An N-terminal methionine began the strand at the center of this site on a GCN5-related N-acetyltransferase from Sulfuricurvum, the target of a 75-residue minibinder. All structures and effects described here were computed, not measured.

Target sequence: MIVRRANYKDIPEMSSLLSELFAIEDDFTVDAEKQSRGLKLLLDTPNAVVLVAEEDECVIGMVSMQSLVSTAIGENVGLIEDMIVTQAHRGKRIGSSLLEALIAESAKKNYGRLSLGADNRNSGAIAFYQKYGFTTSHMGLMYRVNG

Starting binder: MAELYVAFDDDDDLVITVIDADDSDEEVIDALRRFRREARRSRLSARAAAAALVDFLRENGFEDYLGPESRRLLR

The binder's second strand paired with target Met1 and Val3 through the backbones of Leu14, Ile16 and Val18. Binder Ile19 rested against a target helix, while the binder's first helix faced the target's acidic stretch from Glu54 to Glu57. Each step was made on, and compared with, the baseline, meaning the best design up to that point.

## Step 1: D23S+A49L

For D23S+A49L, the predicted binding verdict was neutral, and the baseline stayed. Binder Ser23 gave up the aspartate's salt bridge to target Arg5, which also lost touch with binder Ala21 and Glu26. Binder Ile29 and Arg37 gained packing against target Arg4 and Glu57, respectively, and binder position 49 remained off the interface. The Arg5 contacts may have been dispensable, or offset by these gains.

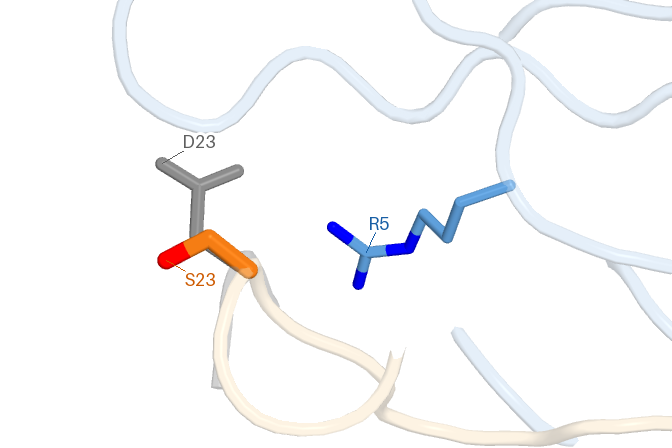
D23S beside target Arg5, with the old side chain in gray, the new one in orange and target residues in blue. Dashes in these pictures mark polar contacts in a single prediction; some don't hold up in repeat predictions, and the text doesn't count them.

## Step 2: E27P+R36L

E27P+R36L was worth a look, because it improved predicted binding, and both substitutions entered the baseline. In the binder's first helix, Leu36 kept the arginine's contact with target Ile2 but lost its salt bridge to Glu55. Binder position 27 had no lasting contact either way. Binder Ile29 met target Arg4, while contacts with Arg5 fell away. Leucine plausibly suited the nonpolar Ile2, but its effect could not be separated from the proline's.

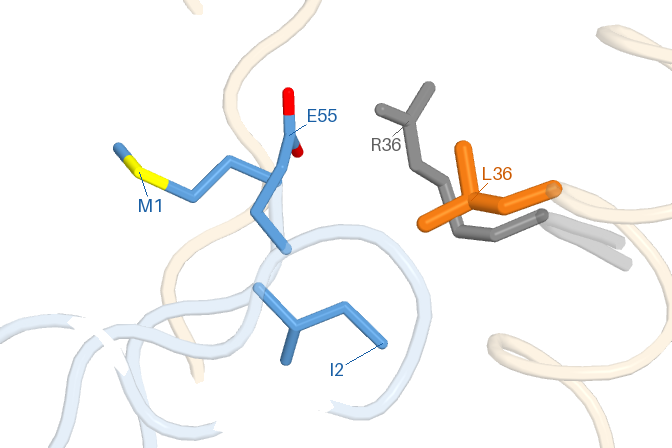
R36L with target Met1, Ile2 and Glu55.

## Step 3: V15N+V18R

Introducing V15N+V18R sharply decreased predicted affinity, and the pair was dropped. Binder Val15 had lain against target Met1, and binder Val18 against target Arg4. The variant could not be placed reliably, so its contacts were unknown. Repulsion between the arginines and asparagine's poor fit in strands were both possible causes.

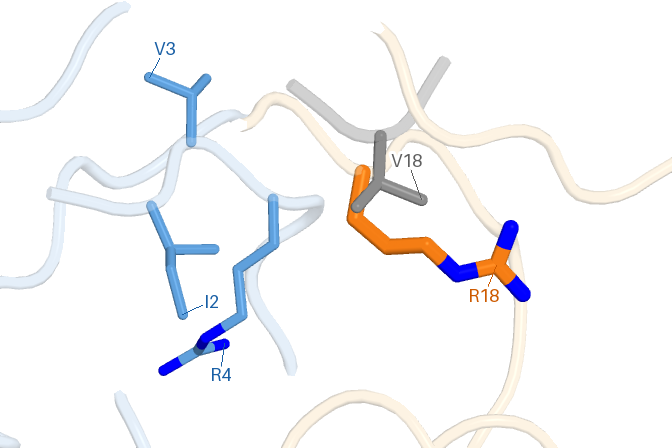
V18R with target Ile2, Val3 and Arg4.

## Step 4: D10H+R33A

The computed verdict on D10H+R33A was unfavorable, so neither was kept. Binder His10, in a loop, still touched target Arg93 but lacked the aspartate's salt bridge. Binder Ala33 only grazed target Ile2 and Glu54, where arginine had bridged to Glu54 and reached Glu57. Losing either charge pair could have outweighed the contacts gained elsewhere with target Ile2 and Arg5.

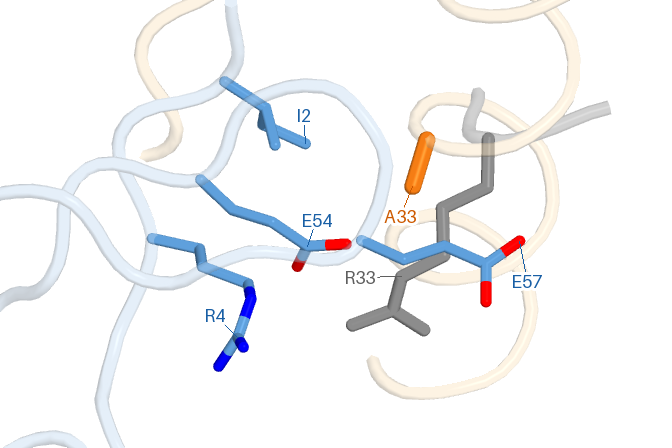
R33A with target Ile2, Arg4, Glu54 and Glu57.

## Step 5: I16V+D20R

I16V+D20R merited attention because it greatly impaired modelled binding, and it was discarded. Binder Val16 retained the backbone hydrogen bonds to target Met1 and Val3. Binder Arg20 kept its backbone bond to target Glu105 but now pressed against Lys108. That meeting of positive charges was a plausible cost, though the smaller valine might also have loosened the binder's own packing.

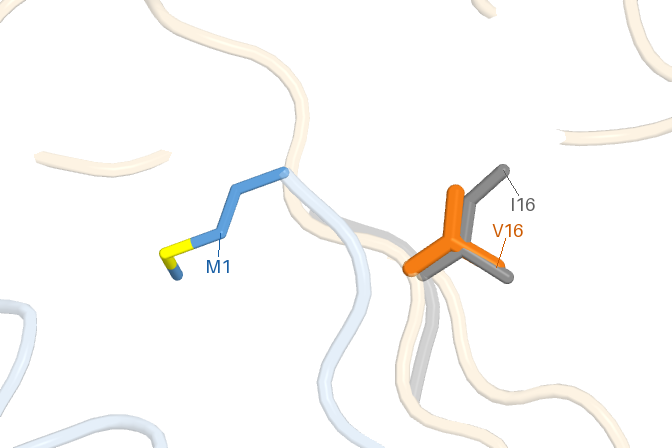
I16V with target Met1.

## Step 6: L32A

Putting L32A into the binder left its predicted affinity about the same, and the leucine stayed. Either side chain at this helical position only brushed target Ile2, consistent with a minor interface role. Binder Ala21 and Asp23 regained target Arg5, and binder Arg33 reached Ile2, without evident benefit.

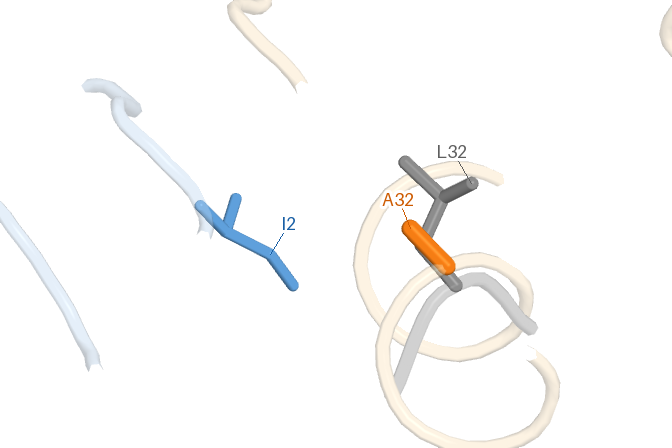
L32A with target Ile2.

## Step 7: D9P+V15N

For D9P+V15N, the modelled binding verdict was unfavorable, and the baseline held. Binder Asn15 still lay against target Met1, though as a more polar partner than valine. Binder Pro9 lost a faint contact with target Lys92, and its neighbor Asp10 lost both packing and salt bridge with target Arg93. Binder Asp20 newly touched target Lys108. Either a disturbed loop or a poorer match to methionine could have been responsible.

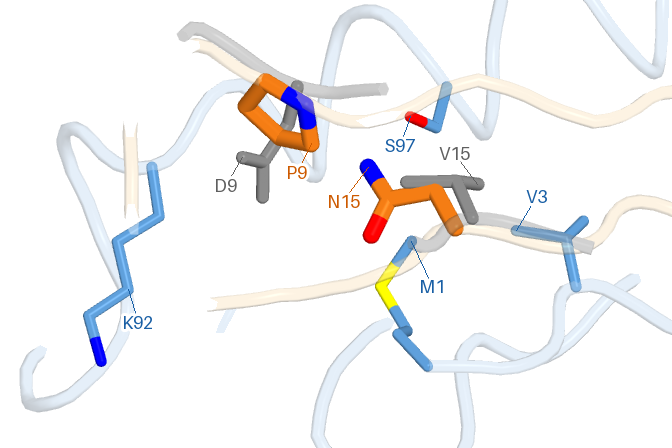
V15N and D9P with target Met1, Val3, Lys92 and Ser97.

## Step 8: T17S+V18F

T17S+V18F was of interest because it hardly moved predicted binding, and it was not adopted. Binder Ser17 only skimmed target Val3 and Ala101, against which threonine had nestled. Binder Phe18 kept the backbone bond to Val3 but left target Arg4, while binder Tyr5 reached target Ala104. With pairing intact, the strand apparently tolerated these side chains, unless their effects cancelled.

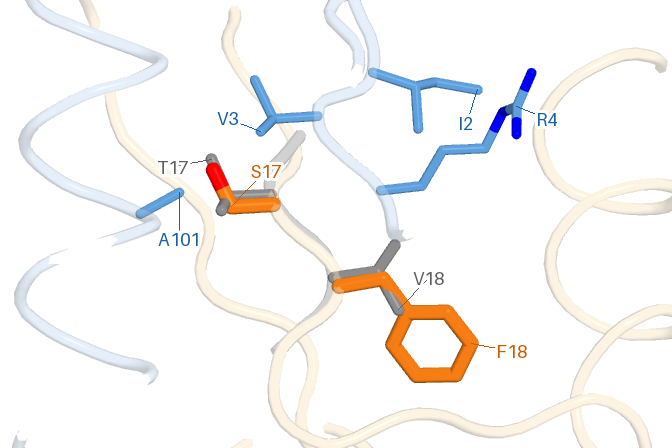
V18F and T17S with target Ile2, Val3, Arg4 and Ala101.

## Step 9: R33K

Introducing R33K left expected affinity essentially unchanged, so arginine was retained. Binder Lys33 preserved the salt bridge to target Glu54 and remained near the like-charged Arg4, while exchanging contact with target Glu57 for Ile2. Either positive side chain seemed to serve. Contacts with target Arg5 returned, again with no net gain.

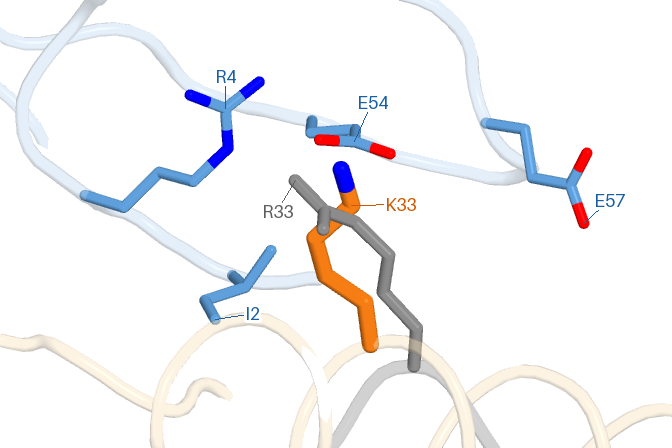
R33K with target Ile2, Arg4, Glu54 and Glu57.

## Step 10: D13N+L32F

The predicted verdict on D13N+L32F was strongly unfavorable, and both were set aside. Binder position 13 had no stable target contact before or after, and binder Phe32, like leucine, scarcely reached target Ile2. Binder Asp20 gained contact with target Lys108. These contacts did not explain the drop, although phenylalanine might have crowded the binder's fold.

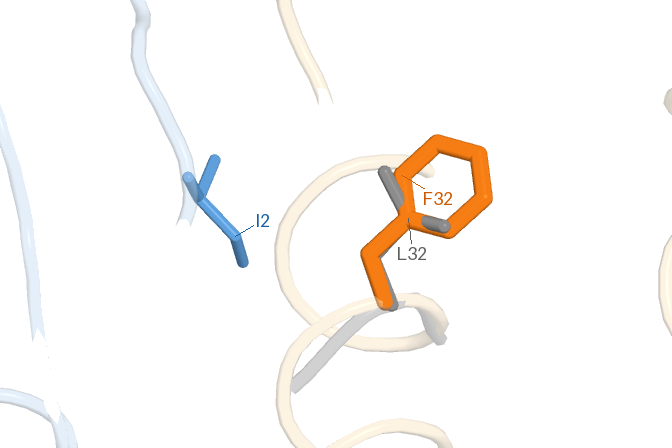
L32F with target Ile2.

## Step 11: V18F+R37G

V18F+R37G deserved a look because it impaired computed binding, leaving the baseline in place. Binder Phe18 held its backbone bond and leaned on target Ile2 instead of Arg4. Binder Gly37 lost the arginine's packing and salt bridge with target Glu57. Elsewhere, the bridge from binder Asp10 to target Arg93 broke, and one formed from binder Arg40 to target Glu55. Since V18F had been tolerated alongside T17S, suspicion fell on the glycine, which can also weaken a helix, but it was never tested alone.

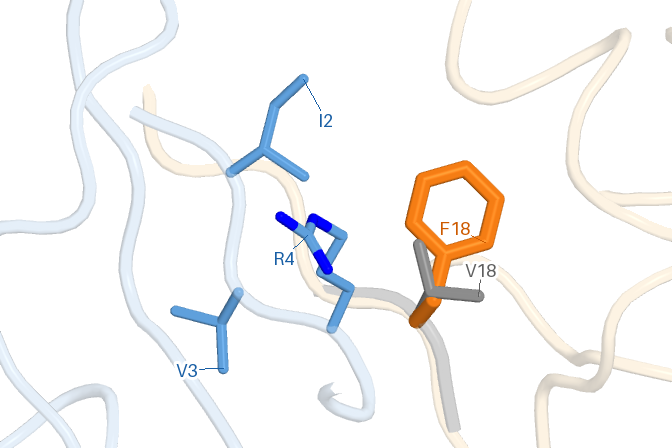
V18F with target Ile2, Val3 and Arg4.

## Step 12: L14D+T17I

Bringing L14D+T17I into the binder greatly lowered its predicted affinity, and the pair was rejected. The binder docked differently: its Asp14 formed a salt bridge with target Arg93 in place of leucine's backbone bond to Met1, and its Ile17 lost the threonine's contacts with target Val3 and Ala101. The new charge pair apparently could not replace the original strand arrangement.

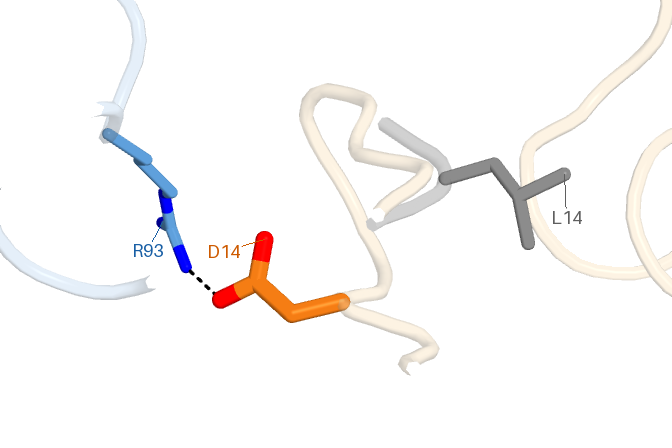
L14D with target Arg93, the old binder overlaid on the new pose.

## Step 13: L14K+R37I

For L14K+R37I, the computed binding verdict was strongly unfavorable, and neither was carried forward. The pose changed here too. Binder Lys14 left target Met1 for Arg93, a hydrogen bond to Ser97 and a salt bridge to Glu100. Binder Ile37 lost the bridge to target Glu57 and only grazed Asp56. Both charges tried at binder position 14 thus accompanied a shifted pose, suggesting a preference for a nonpolar residue, though each came with another substitution.

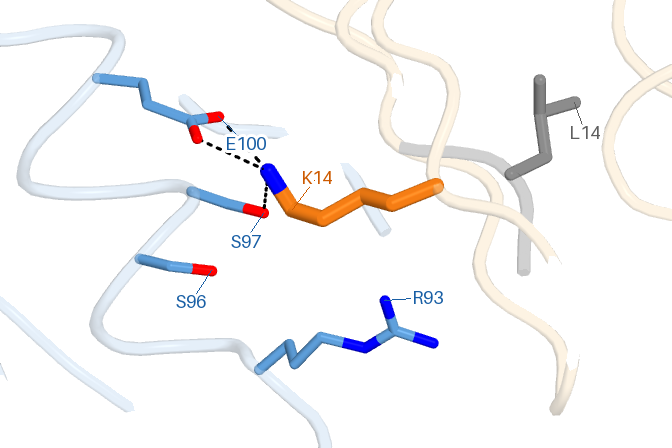
L14K with target Arg93, Ser96, Ser97 and Glu100, the old binder overlaid on the new pose.

## Step 14: A46G

A46G was worth noting because it improved predicted binding, and it joined the baseline. Neither alanine nor glycine in this binder loop made lasting contact with the target, so the contacts offered no explanation. Glycine's wider range of backbone angles may have eased the turn after the first helix.

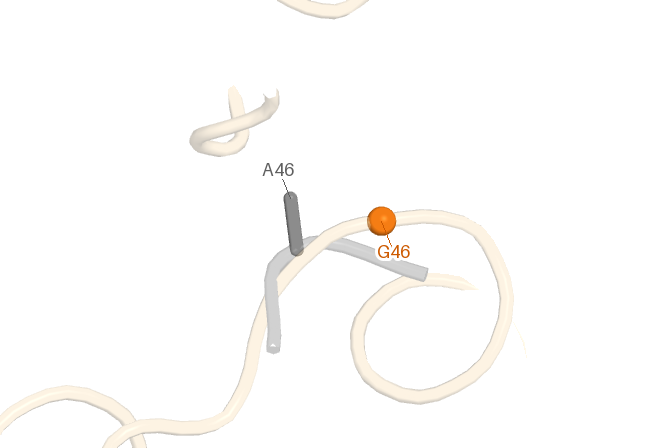
A46G, with no target residue near enough to draw.

## Step 15: E3Q+L36P

Introducing E3Q+L36P steeply decreased modelled affinity, and both were dropped. In the binder's first strand, Gln3 reduced a salt bridge with target Lys108 to a glancing contact. Binder Pro36 lost the leucine's hold on target Ile2 and may have distorted its helix. A bridge from binder Asp20 to target Arg5, present in this baseline, also disappeared. The loss could not be assigned to one substitution.

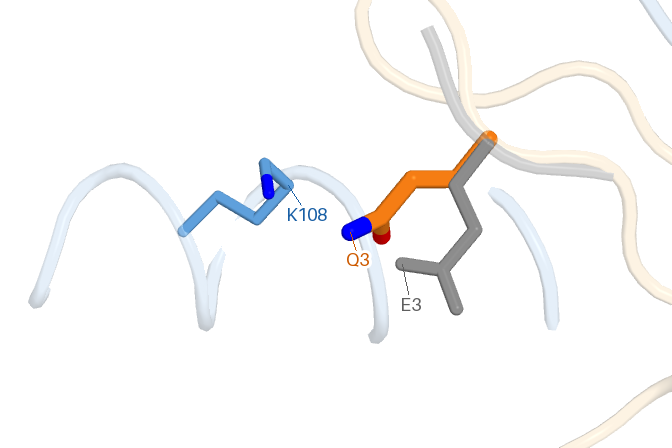
E3Q with target Lys108.

## Step 16: E63G+G67S

The predicted binding verdict on E63G+G67S was favorable, and the pair entered the baseline. Both positions lay in binder loop regions, with no persistent target contact before or after. The bridge from binder Asp20 to target Arg5 was lost here as well, so it seemed inessential. The contacts left the gain unexplained.

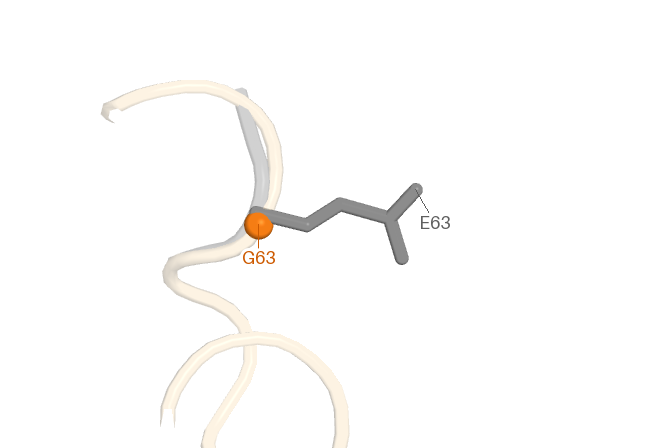
E63G, with no target residue near enough to draw.

## The final design and what the target favored

The best design carried E27P+R36L+A46G+E63G+G67S and was predicted to bind far better than the start, with a confidently modelled interface. Of the new residues, only Leu36 steadily touched the target.

Final binder: MAELYVAFDDDDDLVITVIDADDSDEPVIDALRRFLREARRSRLSGRAAAAALVDFLRENGFGDYLSPESRRLLR

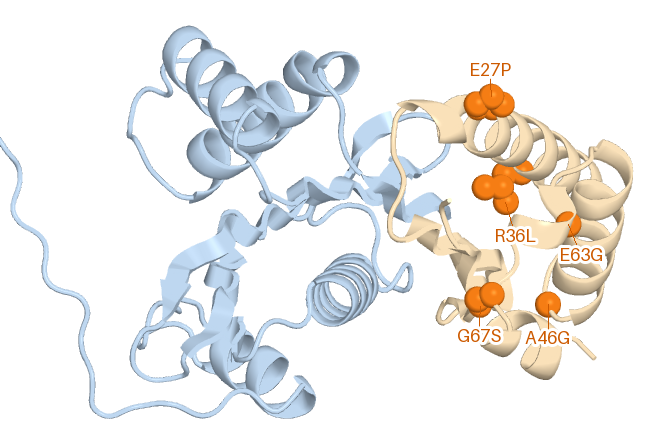
The final complex, with the target in pale blue, the binder in pale orange and side chains that differ from the start as orange spheres.

The predictions favored a binder strand paired with target Met1 and Val3 through positions 14, 16 and 18. Its side chains were best kept mostly nonpolar: Leu14 and Ile16, Val15 against target Met1, and Ile19 against the target helix from Ala101 to Lys108. On the binder's first helix, the favored arrangement put leucine at 36 over target Ile2, arginine or lysine at 33 opposite Glu54, and arginines at 37 and 40 opposite Glu57 and Asp56. Acidic binder residues at 3 and 10 complemented target Lys108 and Arg93. Binder positions 19 and 40 were never varied, and most other preferences were inferred from paired substitutions.

The predictions disfavored variants with a charge at binder position 14, asparagine at 15, arginine at 18 or 20, phenylalanine at 32, or helix breakers at 36 and 37. Extra salt bridges to target Arg5 brought no clear advantage, whereas loop substitutions away from the interface improved expected binding.